# Nanobody substitutions at a loop of an Aspergillus A/B barrel protein

The site on the Aspergillus stress-response A/B barrel domain-containing protein posed a mixed chemical problem. Its central loop interleaved hydrophobic, amide and acidic side chains, so a binder had to cover nonpolar surface while satisfying the polar groups beside it.

Target sequence: MTILHLVLFQFKSEVAPATQQEILQEFLTLPQKCEDALQNLYIRGIRGGVECTPGASSNFTHVFIVEFNSMQQREYYKSVDPVHVDFASRIMPLLRFIKISVFQESKFLGQ

Starting nanobody: AVQLQASGGGFVQPGGSLRLSCAASGFTFSNTNYGWFRQAPGKEREFVSAIRPSGGTTYYADSVKGRFTISRDNSKNTVYLQMNSLRAEDTATYYCAAAEITEENRGKRDGLVYWGQGTQVTVSS

The two are predicted to dock like this:
Amino acid sequence: MTILHLVLFQFKSEVAPATQQEILQEFLTLPQKCEDALQNLYIRGIRGGVECTPGASSNFTHVFIVEFNSMQQREYYKSVDPVHVDFASRIMPLLRFIKISVFQESKFLGQ
Amino acid sequence: AVQLQASGGGFVQPGGSLRLSCAASGFTFSNTNYGWFRQAPGKEREFVSAIRPSGGTTYYADSVKGRFTISRDNSKNTVYLQMNSLRAEDTATYYCAAAEITEENRGKRDGLVYWGQGTQVTVSS
Repeated sequence: MTILHLVLFQFKSEVAPATQQEILQEFLTLPQKCEDALQNLYIRGIRGGVECTPGASSNFTHVFIVEFNSMQQREYYKSVDPVHVDFASRIMPLLRFIKISVFQESKFLGQ
Repeated sequence: AVQLQASGGGFVQPGGSLRLSCAASGFTFSNTNYGWFRQAPGKEREFVSAIRPSGGTTYYADSVKGRFTISRDNSKNTVYLQMNSLRAEDTATYYCAAAEITEENRGKRDGLVYWGQGTQVTVSS
């Protein structure tokens, strides 16, 4: 089962480009740092990028996709994992807009 | 042969308490992570609590923080889950899990986890 944790955000305008790049690189490293409660690596992968559609009307400039094998892993990531909890607590004050959506890949209504 | 034997489940009224035990054999107990997971009918298994080796750090799901306490007794090779202030939503089969840390398995994705057979906890008035 593939669970996708989608994060859309925009940095506050006062966040320096170098700081933004450090945060983006750190985000991409979480699959090699985040351990579950039994000390196994559990993040399948993280991909991300910047909005590239000309004329996009969204308030979001960055998109990341965090992939898990189960909802249990995603709930652990969100609420328990000290590496991610610390990372999230450091970046949230730097964001102007954020939206998170969680879904099972290719599963629609009742499947 | 490795074994995990979970026990201590039962029927309890809301607000009550239970203590689950997980007896472990075949592991190097002082170098093994232990955890409790639960599964209600029709739902996916969810994380409840875990404890690192050697009196190590404890972890709790948000839904159980302040109500459940995990502990380990190295002299008995046993892990406990003290469950207080039980609620109907705590009704599930509770599974004990173990993952031993070795040089060969450090930093592996989805490494080997051993599971006990589970013990039923039912919280109902």

All structures and effects on binding were computed from a model's assessment of the interface, not measured. Numbering is sequential along each chain and follows no antibody scheme. In the starting model, the nanobody's three binding loops (CDRs) surrounded target residues Glu35 to Ile43, while its framework reached the neighbouring helical surface.

(1) G111L replaced a CDR3 glycine whose backbone hydrogen-bonded to target Asn40. The mutant came out far behind the start in the prediction and could not be docked reliably. There may have been no room for leucine, or the loop may have needed glycine's backbone freedom.

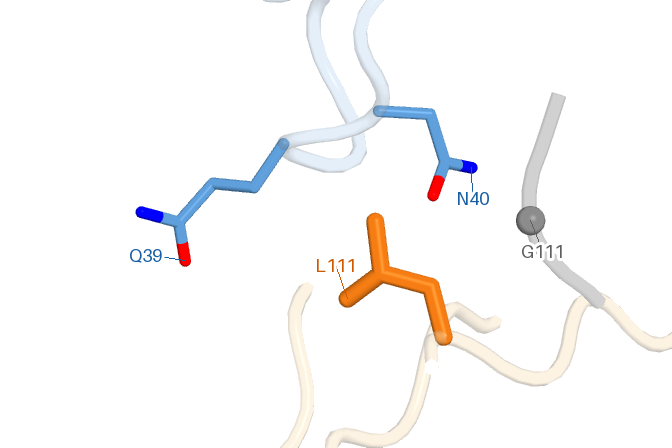
G111L overlaid on the earlier pose near target Gln39 and Asn40, with the old residue gray, the new one orange and the target blue. Only one of the repeated predictions is pictured each time, with dashes for its possible hydrogen bonds; some don't hold up in repeat predictions, and the text doesn't count them.

(2) Y34L+G35E+I101L+R109K altered CDR1 and CDR3. Binder Tyr34 and Gly35 had grazed target Leu38, Ile101 had rested on target Gln39, and Arg109 had contacted target Leu41 and hydrogen-bonded to the Pro31 and Ile43 backbones. The prediction put this mutant far behind, with no dependable complex to show which substitution was responsible.

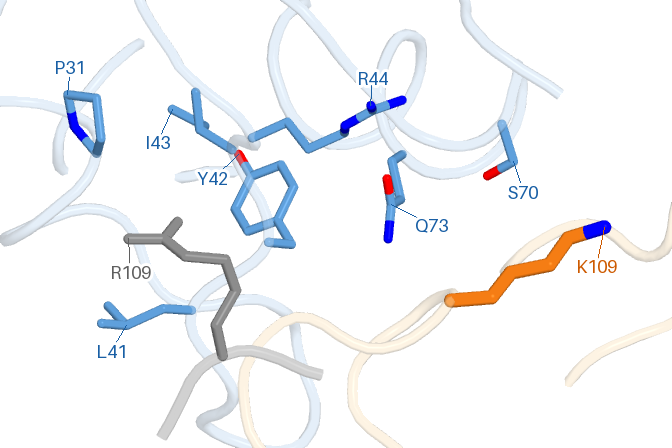
R109K overlaid on the earlier pose, with target Pro31, Leu41, Ile43 and Arg44.

(3) A99R lengthened a CDR3 residue that had lain against target Leu38. It came out far ahead in the prediction and became the running best. Arg99 kept that contact, packed against target Asn40, and hydrogen-bonded to Asn40 and the Gln39 backbone. Its nonpolar stem and polar tip probably suited the mixed loop, outweighing a lost hydrogen bond between binder Asp62 and target Ser79.

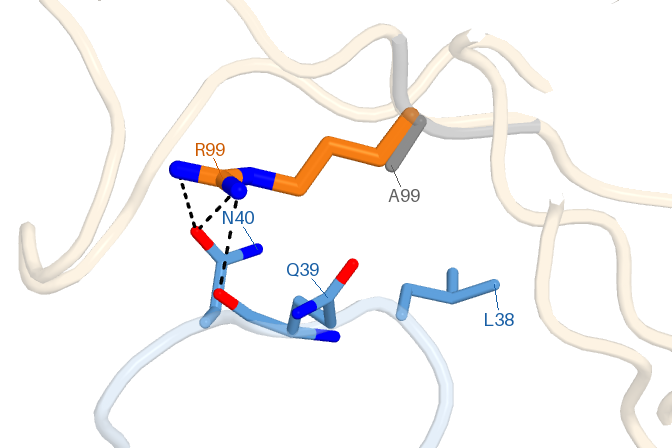
A99R with target Leu38, Gln39 and Asn40.

(4) N33L+R52N+Y59M+G107I spanned all three CDRs. Binder Asn33 had hydrogen-bonded to target Leu38 and Gln39, Arg52 had formed a salt bridge with target Glu35, Tyr59 had covered target Val80 and Pro82, and Gly107 had brushed target Leu41. The mutant fell far behind in the prediction and had no reliable placement, plausibly because polar contacts were removed.

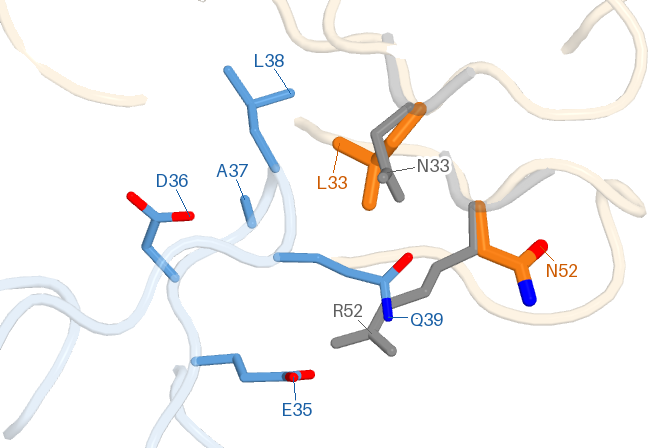
N33L+R52N overlaid on the earlier pose, with target Glu35 to Gln39.

(5) Y34D+A97Y+K108T+V113L changed binder Tyr34 and Ala97, both marginal to target Leu38, and Val113, which packed against it. Binder Lys108 had shared a backbone hydrogen bond with target Leu41. The combination came out far behind in the prediction, and without a trustworthy pose the cause remained open.

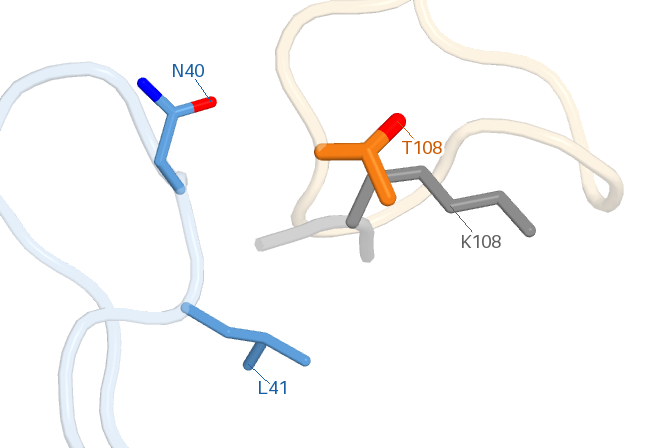
K108T with target Asn40 and Leu41.

(6) N33L alone replaced the CDR1 amide that had hydrogen-bonded to target Gln39 and the Leu38 backbone while packing against both residues. The prediction placed it far behind and gave no convincing complex. Leucine is similar in size but its side chain cannot hydrogen-bond, which suggested that polarity mattered here.

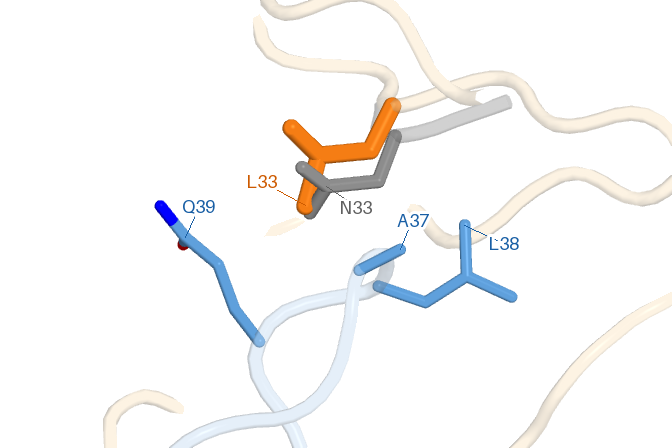
N33L with target Ala37, Leu38 and Gln39.

(7) Y34E+I101F changed the binder tyrosine skirting target Leu38 and the isoleucine resting on target Gln39. The pair came out far behind in the prediction. Both new residues kept those contacts, but binder Asn33 lost its hydrogen bond to the target Leu38 backbone. The added charge or bulk may have displaced CDR1.

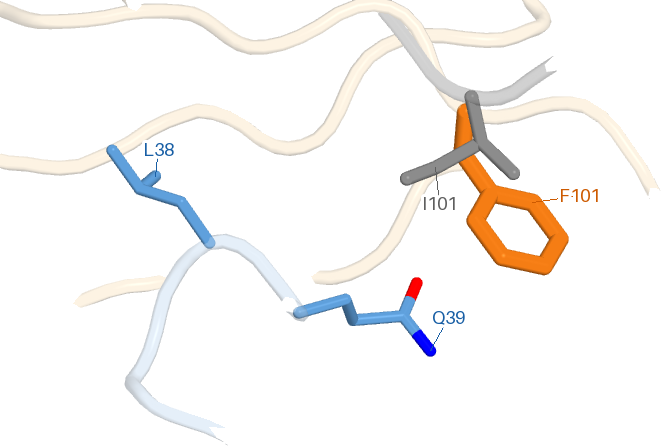
I101F with target Leu38 and Gln39.

(8) A97H+D110R enlarged two CDR3 residues that made only light contact in the running best, Ala97 with target Leu38 and Asp110 with target Asn40, Leu41 and Asn69. The mutant finished far behind in the prediction, without a reliable pose. Those faint contacts did not explain the drop.

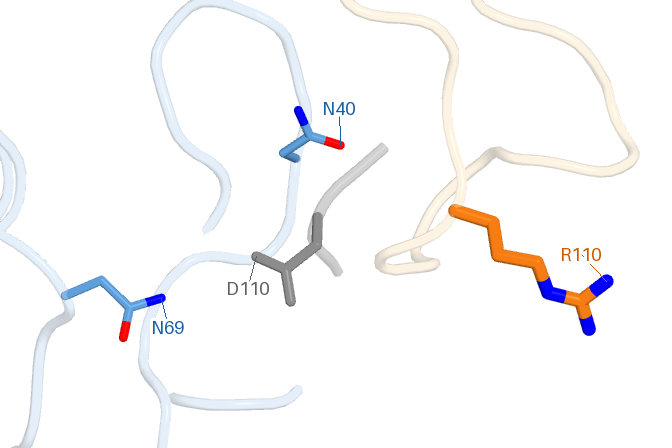
D110R overlaid on the earlier pose, with target Asn40 and Asn69.

(9) G107I+K108Y altered CDR3 beside target Leu41, which binder Gly107 had grazed and Lys108 had bonded backbone to backbone. It came out behind in the prediction. Ile107 now packed against Leu41, but Tyr108 lacked the hydrogen bond, and the new packing apparently did not compensate.

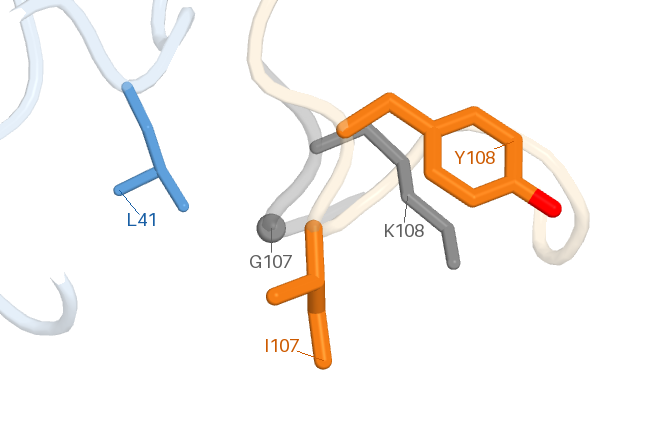
G107I+K108Y with target Leu41.

(10) R99G+D110F removed the binder arginine that engaged target Leu38 to Asn40 and replaced the aspartate lying near target Asn40, Leu41 and Asn69. The prediction left it far behind, with its placement uncertain. Loss of the arginine's contacts was a likely contributor, although the phenylalanine may also have interfered.

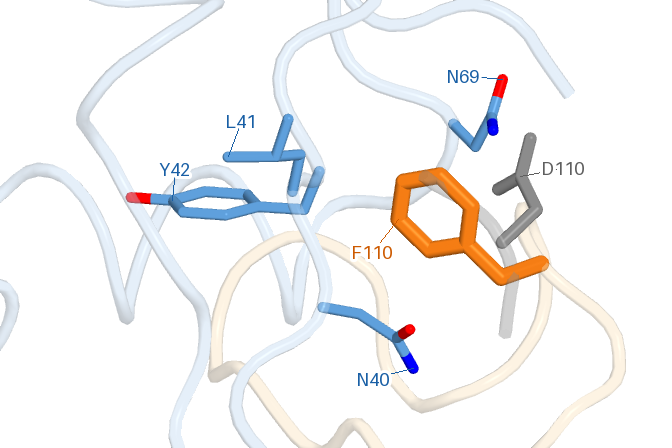
D110F overlaid on the earlier pose, with target Asn40, Leu41, Tyr42 and Asn69.

(11) G107F+R109L+D110T+G111D rewrote the CDR3 stretch along target Leu41. Binder Gly107 and Asp110 had made light contact, Arg109 had bonded to the target Pro31 and Ile43 backbones, and Gly111 to target Asn40. The mutant came out far behind in the prediction, with no credible docking. Replacing both glycines may have distorted the loop.

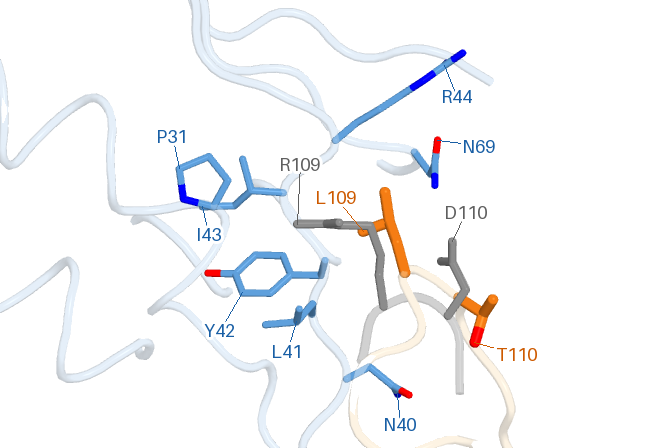
R109L+D110T with target Pro31, Asn40 to Arg44, and Asn69.

(12) Y34V+P53S changed peripheral CDR1 and CDR2 residues that had brushed target Leu38 and Gln39, respectively. It came out ahead in the prediction, and both substitutions joined A99R in the running best. Val34 remained marginal and Ser53 made no steady contact. Binder Arg52 gained a hydrogen bond to the target Ala37 backbone and Tyr59 gained packing on Ala37, while binder Asn33 and Phe37 stopped packing against target Gln39 and Leu38, respectively. The benefit was probably indirect, through resettling of the loops.

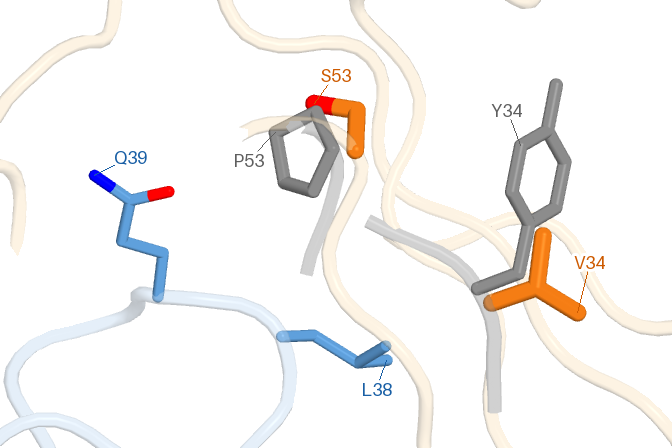
Y34V+P53S with target Leu38 and Gln39.

(13) R52Y replaced the CDR2 arginine that paired with target Glu35, hydrogen-bonded to the Asp36 and Ala37 backbones, and leaned on Gln39. In the prediction it fell far behind. Tyr52 packed against target Ala37 and Gln39 without those polar bonds. Binder Arg99 gained a hydrogen bond to the target Leu38 backbone as Asn33 lost its own, and Tyr59 left target Ala37. This acidic stretch appeared to favor a positive hydrogen-bond donor.

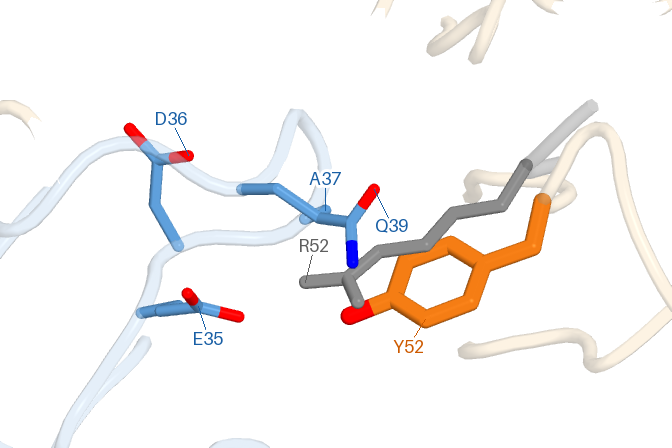
R52Y with target Glu35, Asp36, Ala37 and Gln39.

(14) R99P+G111L replaced two CDR3 hydrogen-bond partners of target Asn40, the arginine having also engaged Leu38 and Gln39. The mutant came out far behind in the prediction, with no dependable pose. G111L had already been costly alone, so proline's share was unknown.

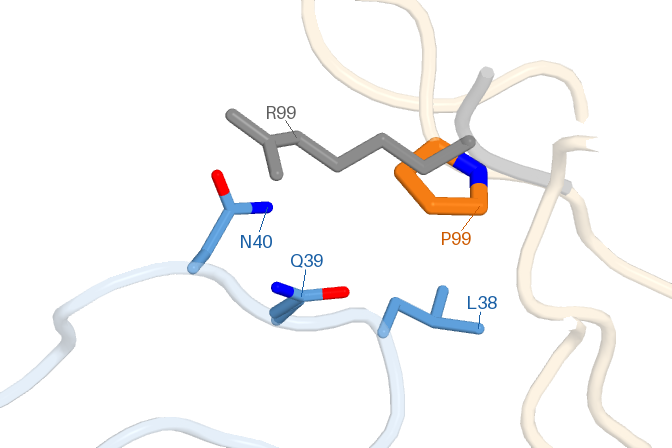
R99P overlaid on the earlier pose, with target Leu38, Gln39 and Asn40.

(15) V34L+R52D+A97V+G111Q changed binder Val34 and Ala97 at the fringe of target Leu38, the arginine paired with target Glu35, and the glycine bonded to target Asn40. The prediction put it far behind and yielded no settled complex. Repulsion between binder Asp52 and the acidic loop was one possible cause, and loss of the glycine another.

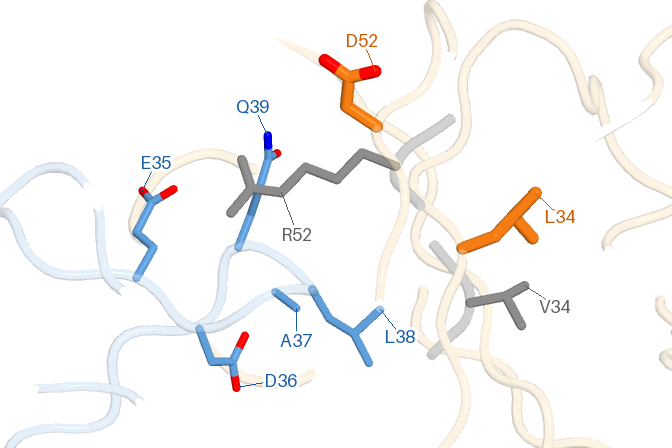
V34L+R52D with target Glu35 to Gln39.

(16) K108R exchanged basic residues where the CDR3 backbone hydrogen-bonded to that of target Leu41. It came out about level in the prediction and was not carried forward. Arg108 kept the bond, consistent with a contact made through the main chain.

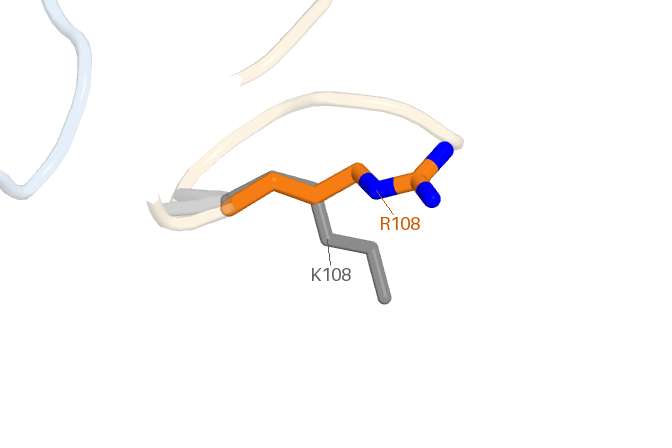
K108R, with no target residue close enough to be drawn.

(17) N33S+R99K+G107E+G111Q altered binder Asn33, Arg99 and Gly111, all hydrogen-bonded within target Leu38 to Asn40, and Gly107 beside target Leu41. It finished far behind in the prediction. Lys99 reproduced the arginine's contacts and Glu107 stayed marginal, but Ser33 lost the bond to the Leu38 backbone and Gln111 the bond to Asn40. Binder Arg52 and Tyr59 also lost their target Ala37 contacts, and Phe37 its packing on target Gln72, suggesting a general loosening.

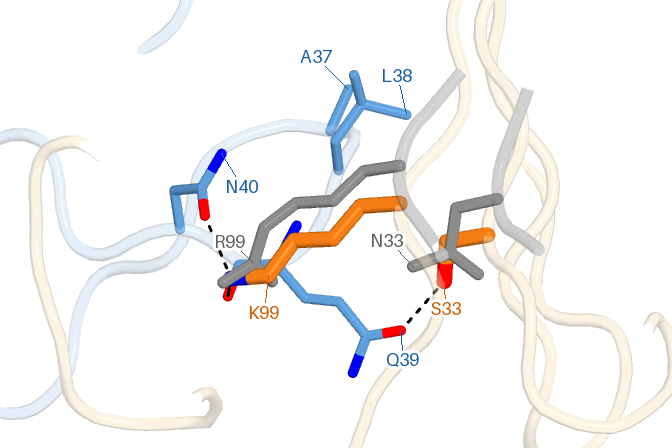
N33S+R99K with target Ala37 to Asn40.

(18) Y59W enlarged the CDR2 ring that had covered target Ala37, Val80 and Pro82. The mutant came out far behind in the prediction. Trp59 only skimmed those residues and target Tyr76, so the larger ring probably fitted this patch poorly.

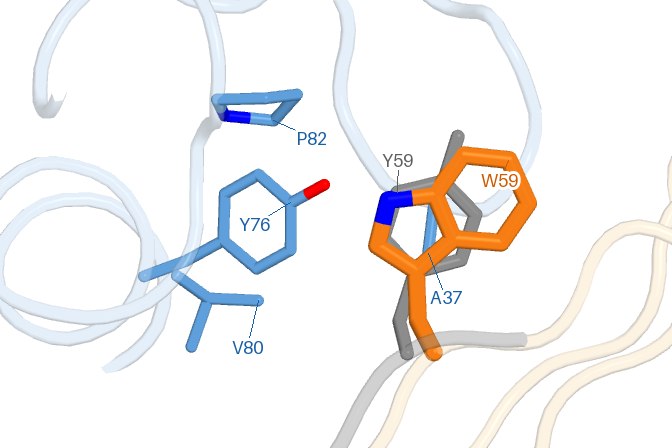
Y59W with target Ala37, Tyr76, Val80 and Pro82.

(19) V34I+R99K+G107R+R109F changed binder Val34 and Gly107, which had grazed target Leu38 and Leu41, and Arg99, which had engaged target Leu38 to Asn40. Binder Arg109 had contacted target Leu41 and bonded to the Pro31 and Ile43 backbones. The mutant came out ahead in the prediction and became the running best. Ile34 and Lys99 kept their predecessors' contacts, Arg107 hydrogen-bonded to the target Gln32 backbone, and Phe109 lay across target Leu41, Tyr42, Ile43 and Arg44. Broader packing and the new bond may have outweighed the lost bonds, but no substitution was isolated.

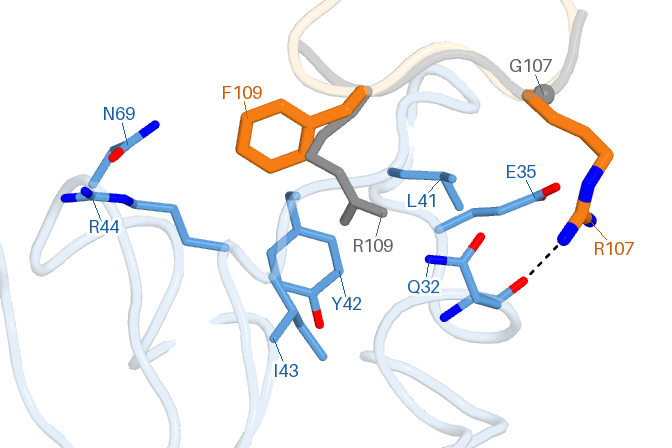
G107R+R109F with target Gln32, Glu35, Leu41 to Arg44, and Asn69.

Mutant 19 was the best design overall and came out far ahead of the start in the prediction, with a confidently modelled interface. It differed from the start by Y34I+P53S+A99K+G107R+R109F.

Final nanobody: AVQLQASGGGFVQPGGSLRLSCAASGFTFSNTNIGWFRQAPGKEREFVSAIRSSGGTTYYADSVKGRFTISRDNSKNTVYLQMNSLRAEDTATYYCAAKEITEENRRKFDGLVYWGQGTQVTVSS

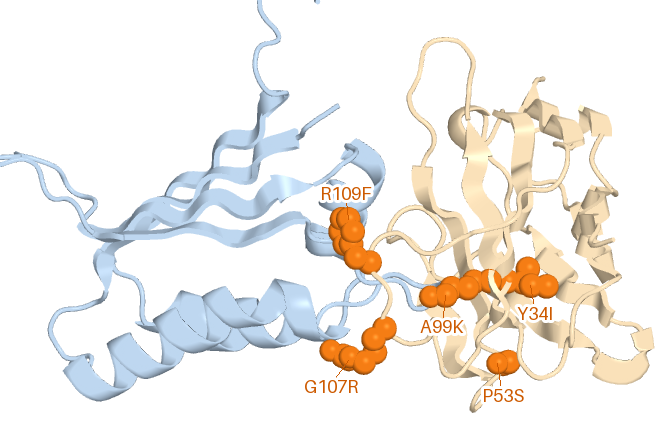
The final complex, with the target pale blue, the binder pale orange and side chains that differ from the start as orange spheres.

The predictions favored a binder that hydrogen-bonded along the target loop while covering its hydrophobic side chains. The clearest preferences were a long basic residue at binder position 99 facing target Leu38 to Asn40, asparagine at 33 beside Leu38 and Gln39, arginine at 52 opposite Glu35, and tyrosine at 59 over Ala37, Val80 and Pro82. Binder residues 108, 110 and 111 held target Asn40 and Leu41 through their backbones, while framework Phe47 packed against the helical surface. Valine or isoleucine at binder position 34, Ser53, Arg107 and Phe109 were favored only as parts of combinations. The predictions disfavored leucine at 33, loss of the positive charge at 52, tryptophan at 59 and every mutant that replaced Gly111.